Scientist: The target is a bacterial protein with a pyridoxamine 5'-phosphate oxidase N-terminal domain, and the binder is a 64-residue minibinder.

The target sequence is: MSVAELDRHRYLCLATVRRNGSEVRTPVWFASADGKLYVFSAGNSGKVKRLRHSSRARVAPCDARGGVRGDWREVTARVVTDRRLIERAHDALRAKYGWQLRILDLFARLAGRIERRAWIEIE

The starting binder is: SKLTPKEIAELLAEGIRKMGFKNVRVEYYVEDGKLIWKVKADGIEDKEVAYALFRQISEELRDD

Modelled complex:
């Protein structure tokens, strides 16, 4: 399934790996930019901690609760820090999620959490 | 210096009303030591959409 086909799905199940090799599956918001997928998460989240240890991951389209709706694809997921790339990724998420992301961004601004987001590039 | 959960709920409800939503309520509770947020409003009645939003809000505002 191509990046463009994945981006037609509302949610992505991101499977990240613990040090002991077990997977943790989490449903995430995601959007495509430049042929890659982008996700953000709290910088202290378990998925971000796991990706700092190992960039190997699997993704599949899913429902909001993580119920898988397609085939798994092996990917590389890594935290990115380039400000211009993050701005493009954030723009892509704003275009995809509309008012939902505007509400979430409002929460994050009020709580002082925007700068604590980790941005994840998936390819 | 930090806003309380009650203050965040009030400011968020006002912001959501400004987006044009009606009957806005922002609620919070503690589950397993984590602060969980819920937003209710006319037009946010698709339970899948609401669940996904509240999960993202609760994860981002976590105090860890």
């Amino acid at each position: 399934m191509s990046v463009a086909e994945l981006d037609r799905h509302r949610y992505l199940c991101l499977a990240t790996v613990r040090r002991n090799g077990s997977e943790v599956r989490t449903p995430v918001w995601f959007a495509s930019a430049d042929g890659k997928l982008y996700v953000f998460s709290a910088g202290n989240s378990g998925k971000v901690k796991r990706l700092r240890h190992s960039s190997r991951a699997r993704v599949a389209p899913c429902d909001a609760r993580g119920g898988v709706r397609g085939d798994w694809r092996e990917v590389t997921a890594r935290v990115v820090t380039d400000r211009r790339l993050i701005e493009r990724a954030h723009d892509a998420l704003r275009a995809k999620y509309g008012w939902q992301l505007r509400i979430l961004d409002l929460f994050a601004r009020l709580a002082g959490r925007i700068e604590r987001r980790a941005w994840i590039e998936i390819e | 210096s930090k806003l309380t959960p009650k203050e965040i709920a009030e400011l968020l409800a006002e912001g959501i009303r400004k987006m044009g939503f009606k009957n806005v309520r922002v609620e919070y509770y503690v589950e397993d030591g984590k602060l969980i947020w819920k937003v209710k409003a006319d037009g946010i009645e698709d339970k899948e959409v609401a669940y996904a939003l509240f999960r993202q809000i609760s994860e981002e505002l976590r105090d860890d």

What is the site like?

Colleague: The target offers a greasy helical stretch, including W99, I103, F107 and L110, along with strand residues Y11 and W29 and several arginines. The binder meets it mainly with its two helices. Every structure and binding effect here is computed, not measured.

Scientist: Call the best design so far the reference. Does mutating the binder with L12F, V26M and I44W improve binding?

Colleague: No, predicted binding is far worse. In the reference, L12 touches target L106 and F107, V26 touches target F107, and I44 touches target W99. Enlarging all three may crowd the interface, but the variant has no reliable placement to inspect.

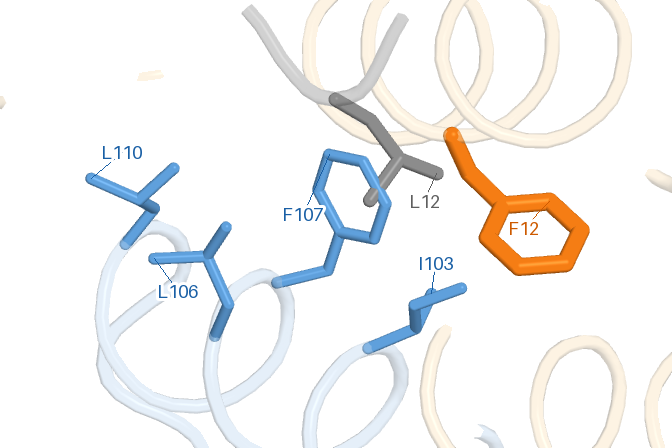
L12F near target I103, L106, F107 and L110, with the old side chain gray, the new one orange and target residues blue. Dashes in these pictures mark polar contacts in a single prediction; the text counts only contacts that most of the models share.

Scientist: Would A52E help or hurt?

Colleague: It is predicted to help greatly, and becomes the reference. This second-helix position keeps its contact with target Y11 and gains a salt bridge to target R10, a plausible source of the improvement. Binder E48 also loses an unfavorable approach to the target's negatively charged D63.

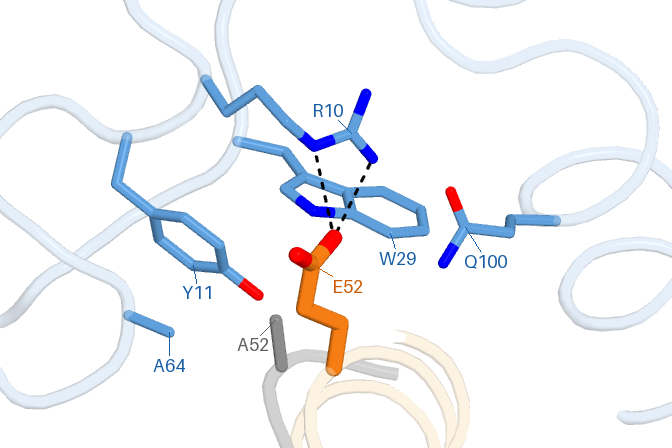
A52E beside target R10, Y11 and W29.

Scientist: Is the D63E variant worse than the reference?

Colleague: Yes, far worse in the prediction. Either acid in this binder loop forms a salt bridge with target R113, so the contacts don't explain the drop.

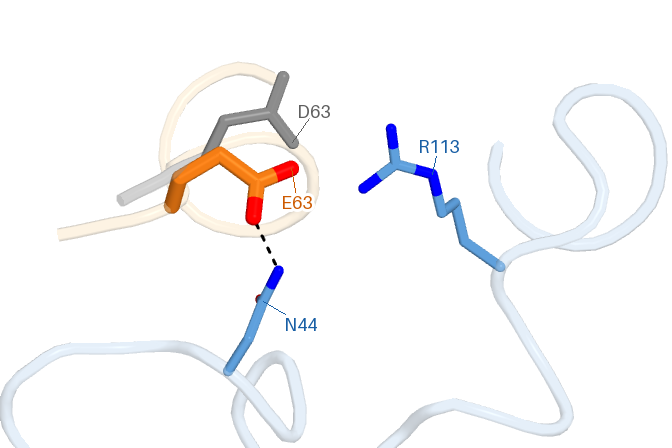
D63E with target N44 and R113.

Scientist: Can you say whether the binder attaches better after K2P, V49Q and E52A?

Colleague: It is expected to attach much less well. Binder position 2 makes no lasting contact either way. Q49 gains a backbone hydrogen bond to target Q100 but loses valine's contact with target W99, while A52 gives up the bridge to target R10. Either loss could matter.

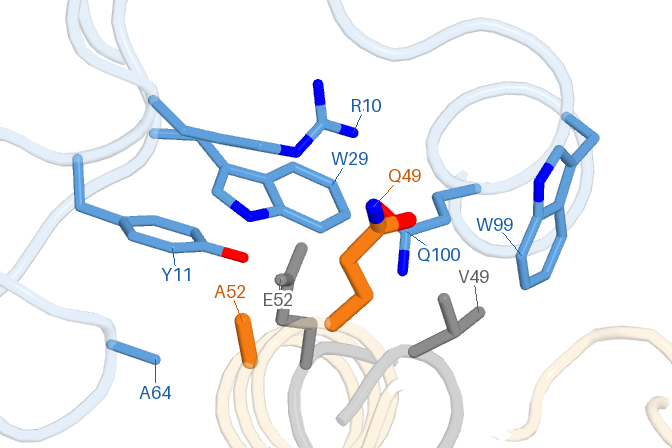
E52A and V49Q near target R10, Y11, W99 and Q100.

Scientist: Are Y29F, K38A and E52A likely to strengthen binding?

Colleague: No, they are predicted to weaken it greatly. The two strand positions have no steady hold on the target before or after. Losing the bridge from E52 to target R10 is again a suspect, though this variant doesn't isolate it.

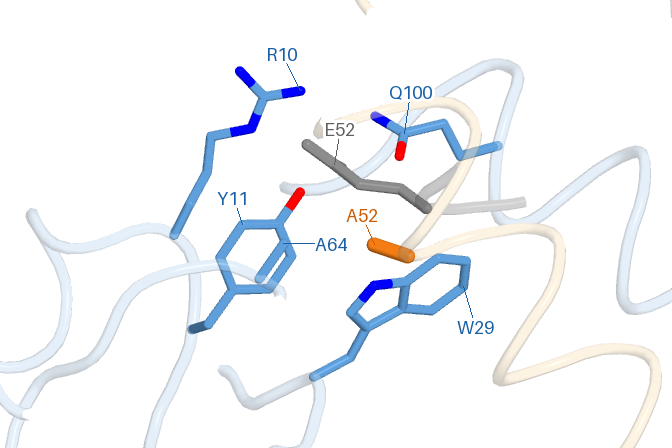
E52A with target R10, Y11 and W29.

Scientist: Does L12A improve binding?

Colleague: No, computed binding is far worse, with no dependable bound arrangement. L12, in the first helix, rests against target L106 and F107. Alanine offers less hydrophobic surface, which may matter in this sequence context.

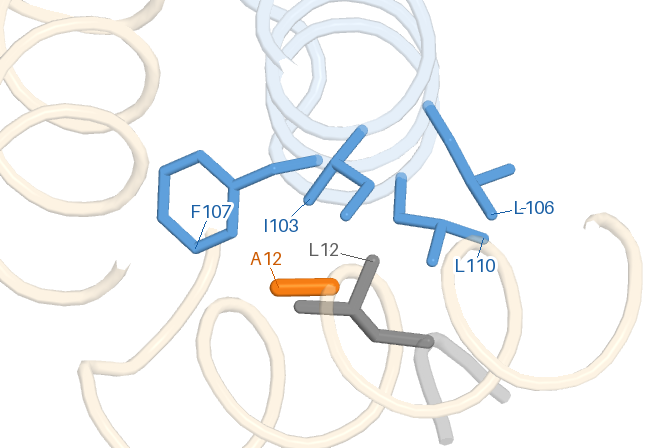
L12A laid onto the earlier design's pose, near target L106 and F107.

Scientist: Would L12A together with V30K and K40D help or hurt?

Colleague: Help, by the prediction, and this variant becomes the reference. A12 touches target F107 but not L106, which binder M19 now reaches. Binder F21 and V26 gain contacts with target I103 and F107, respectively, while binder E52 loses its bridge to target R10. Since L12A alone fares badly, one or both strand mutations apparently compensate. Neither steadily touches the target, so their effect may be on how the binder folds or sits.

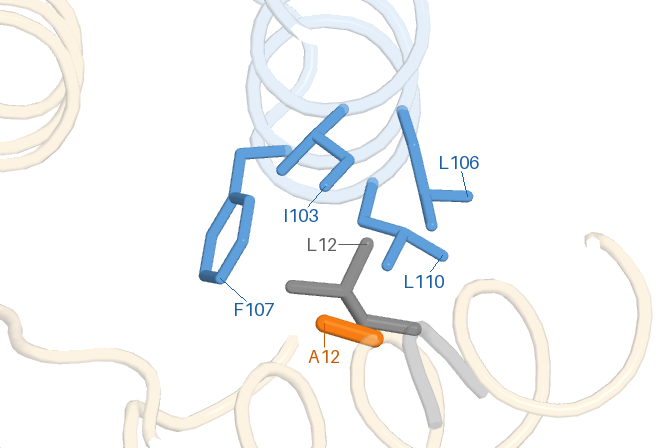
L12A among target I103, L106, F107 and L110.

Scientist: Is the variant with L11M, A12I and V49S worse than the reference?

Colleague: Yes, it is modelled as far worse and cannot be placed with confidence. Binder L11, A12 and V49 originally meet target L110, F107 and W99, respectively. Reshaping the first two or making the third polar could disturb that packing.

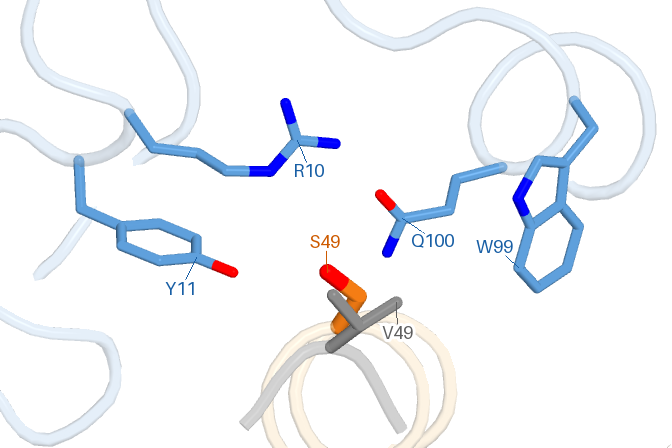
V49S near target R10, Y11, W99 and Q100.

Scientist: After S58T, does the binder attach better than before?

Colleague: No, predicted attachment is much poorer, and the binder sits differently. Neither side chain keeps contact with the target. Threonine's branching may suit the second helix less well, but the contacts offer no explanation.

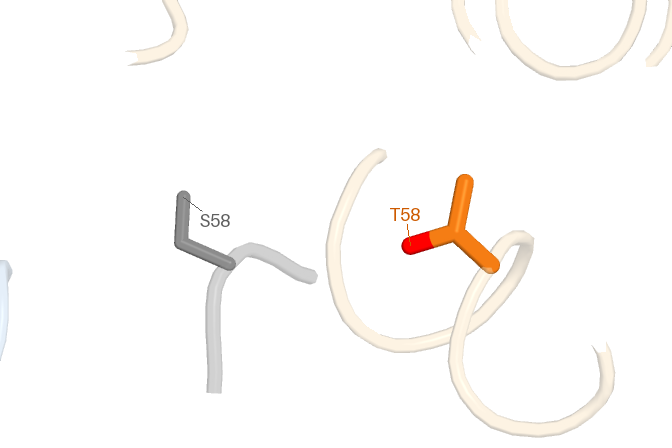
S58T with the old binder laid onto the new pose and no target residue close enough to draw.

Scientist: Is E52A alone likely to strengthen binding?

Colleague: Yes, predicted binding improves, making this the reference. By now E52 touches target Y11 and W29 without bridging to R10, so its charge may cost more than it returns. Alanine keeps the Y11 contact. Binder E48 trades a hydrogen bond to target A64 for a salt bridge with target R65, and binder R55 moves its hydrogen bond from the backbone of target P27 to that of A64.

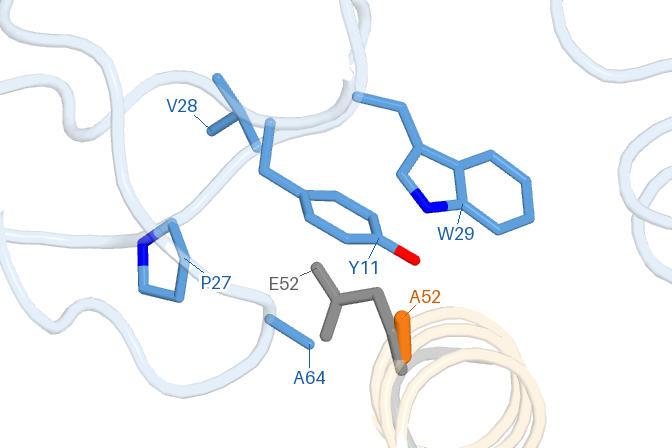
E52A beside target Y11, P27, W29 and A64.

Scientist: Does R25K improve binding?

Colleague: No, it is computed as roughly neutral, so the reference stays. This strand position remains positive and makes no steady target contact. The salt bridge from binder E48 and the hydrogen bond from binder R55 disappear, suggesting neither is indispensable.

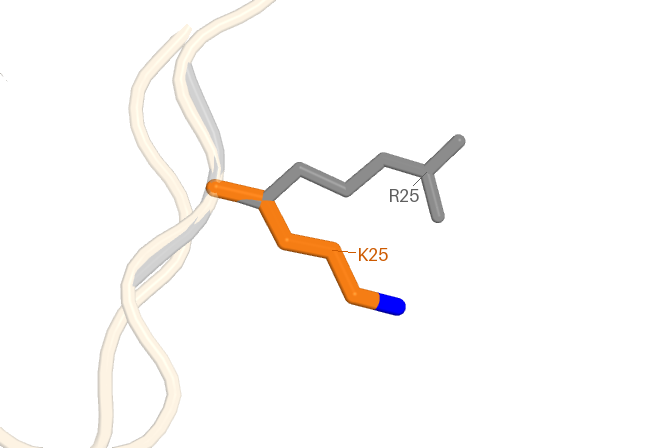
R25K, with no target residue close enough to draw.

Scientist: Would R55Y help or hurt?

Colleague: Neither, really, in the prediction, and it isn't kept. Tyrosine lies against target P27 as arginine does, but loses the hydrogen bond to the backbone of target A64. Covering the proline may be enough here.

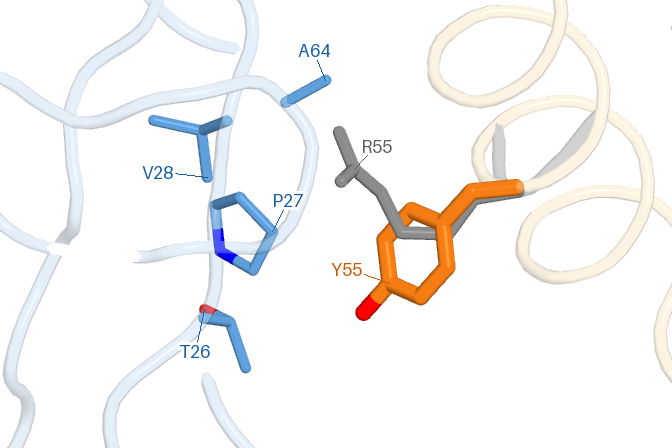
R55Y near target P27 and A64.

Scientist: Is the Q56I variant worse than the reference?

Colleague: Yes, its predicted binding is far worse. Both side chains touch target W29 and L104, but binder R55 loses its contacts with target P27 and A64, and binder E60 loses its backbone hydrogen bond to target R113. Branched isoleucine may shift how the second helix rests.

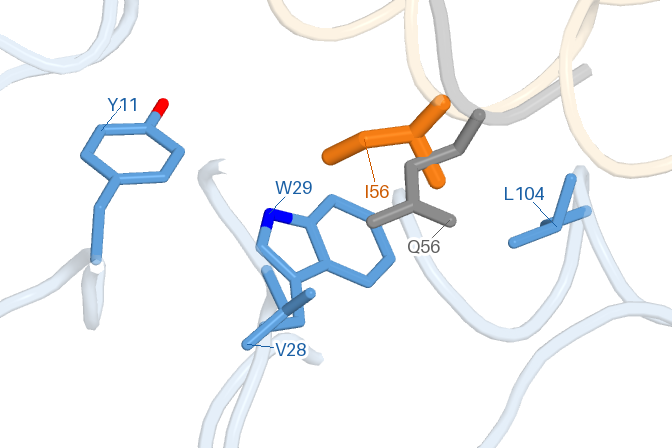
Q56I among target Y11, V28, W29 and L104.

Scientist: Can you say whether F21W, E59K and L61F make the binder attach better?

Colleague: It is expected to attach far less well, and no trustworthy placement emerges. In the reference, F21 meets target W99 and I103, L61 meets target F107 and A111, and E59 only grazes target A42. Larger rings may not fit, and lysine may be unwelcome at an arginine-rich site, but these effects can't be separated.

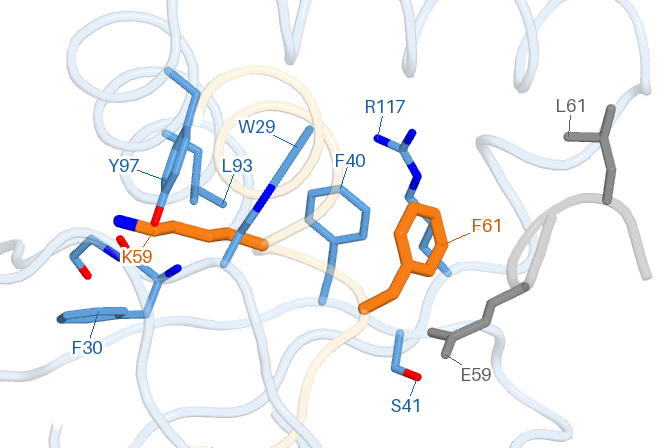
L61F and E59K laid onto the earlier design's pose, with target W29, F40, Y97 and R117.

Scientist: Is D64I likely to strengthen binding?

Colleague: No, it is predicted to be neutral and isn't carried forward. The binder's end residue goes from brushing target N44 to resting on target A111, and binder D63 gains a hydrogen bond to target N44. Losses elsewhere, including binder R62's backbone hydrogen bond to target R113, may offset that.

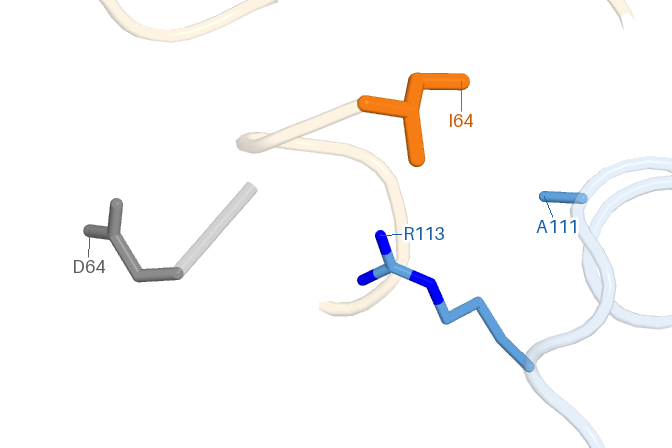
D64I with the old binder laid onto the new pose, near target A111 and R113.

Scientist: Does E60D improve binding?

Colleague: No, modelled binding is worse. The shorter acid keeps the salt bridge to target R117 and touches target L104, but loses the packing against R117 and the backbone hydrogen bond to target R113. Reach seems to matter as well as charge.

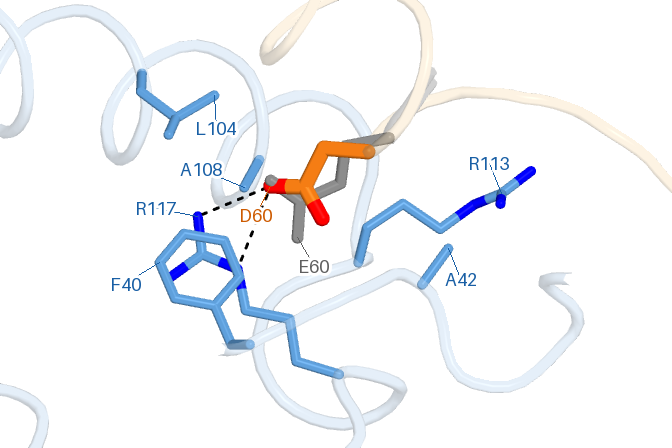
E60D with target L104, R113 and R117.

Scientist: Would E48V help or hurt?

Colleague: It is predicted to hurt badly. E48, early in the second helix, lies against target A64 and pairs with target R65. Valine has no charge and scarcely reaches A64. Since the R25K variant loses that bridge harmlessly, poorer packing or valine's weaker helix preference may contribute.

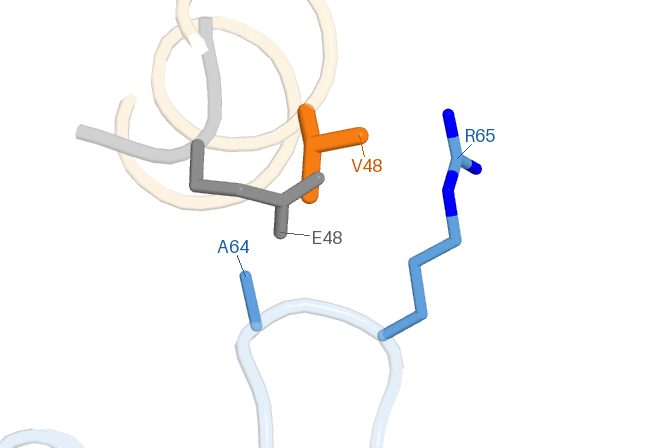
E48V beside target A64 and R65.

Scientist: Is the V49Y variant worse than the reference?

Colleague: No, it is computed as about equivalent, and the reference stands. Tyrosine keeps contact with target W99 and Q100 and adds hydrogen bonds to target R10 and, through its backbone, Q100. Meanwhile binder L53 shifts from target W29 to L104, and binder R55 loses its hydrogen bond, so gains and losses may cancel.

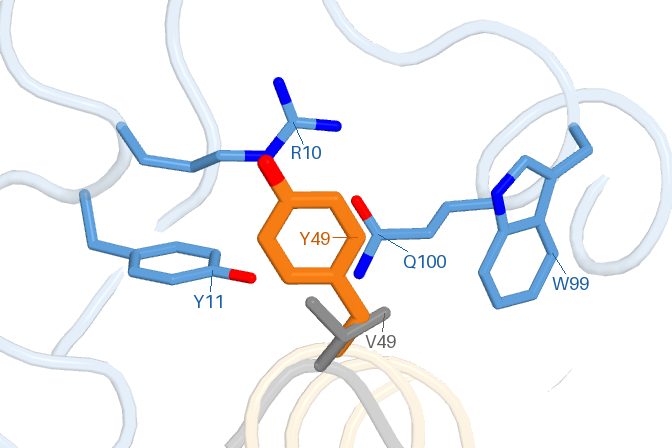
V49Y among target R10, Y11, W99 and Q100.

Scientist: Which design is best overall?

Colleague: The one carrying L12A, V30K and K40D, with position 52 back to alanine. It is predicted to bind far better than the start, with a confidently modelled interface.

Its sequence is: SKLTPKEIAELAAEGIRKMGFKNVRVEYYKEDGKLIWKVDADGIEDKEVAYALFRQISEELRDD

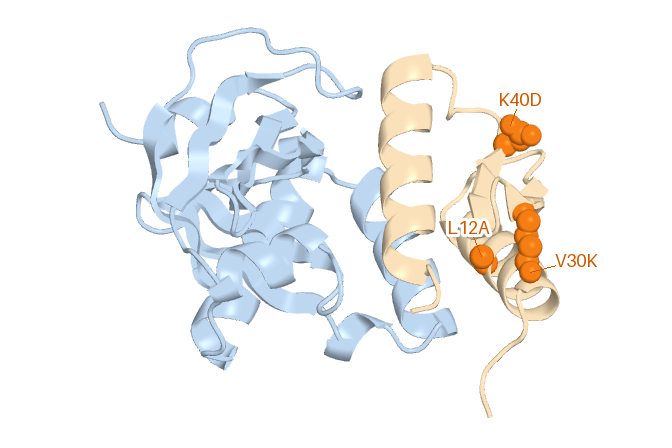
The whole final complex, with the target pale blue, the binder pale orange and side chains that differ from the start as orange spheres.

Scientist: What does this target want from a binder?

Colleague: The predictions favor hydrophobic cover for the target's helical stretch. Binder I8, A12, V26, W37, V39, I57 and L61 surround target F107, while binder I16, M19, F21, I44, V49 and L53 cover target W99 and I103. Alanine at binder position 12 is favored only alongside the strand mutations.

Along the binder's second helix, they favor glutamate at 48 and 60, facing target R65 and R117, and glutamine at 56, followed by aspartate at loop position 63 facing target R113. Position 52 seems to suit glutamate when it reaches target R10, and alanine otherwise. Tyrosine is tolerated at 49 or 55.

They argue against enlarging several packing residues at once, changing the length of the acids at 60 and 63, and putting the beta-branched residues tried here at 48, 56 or 58.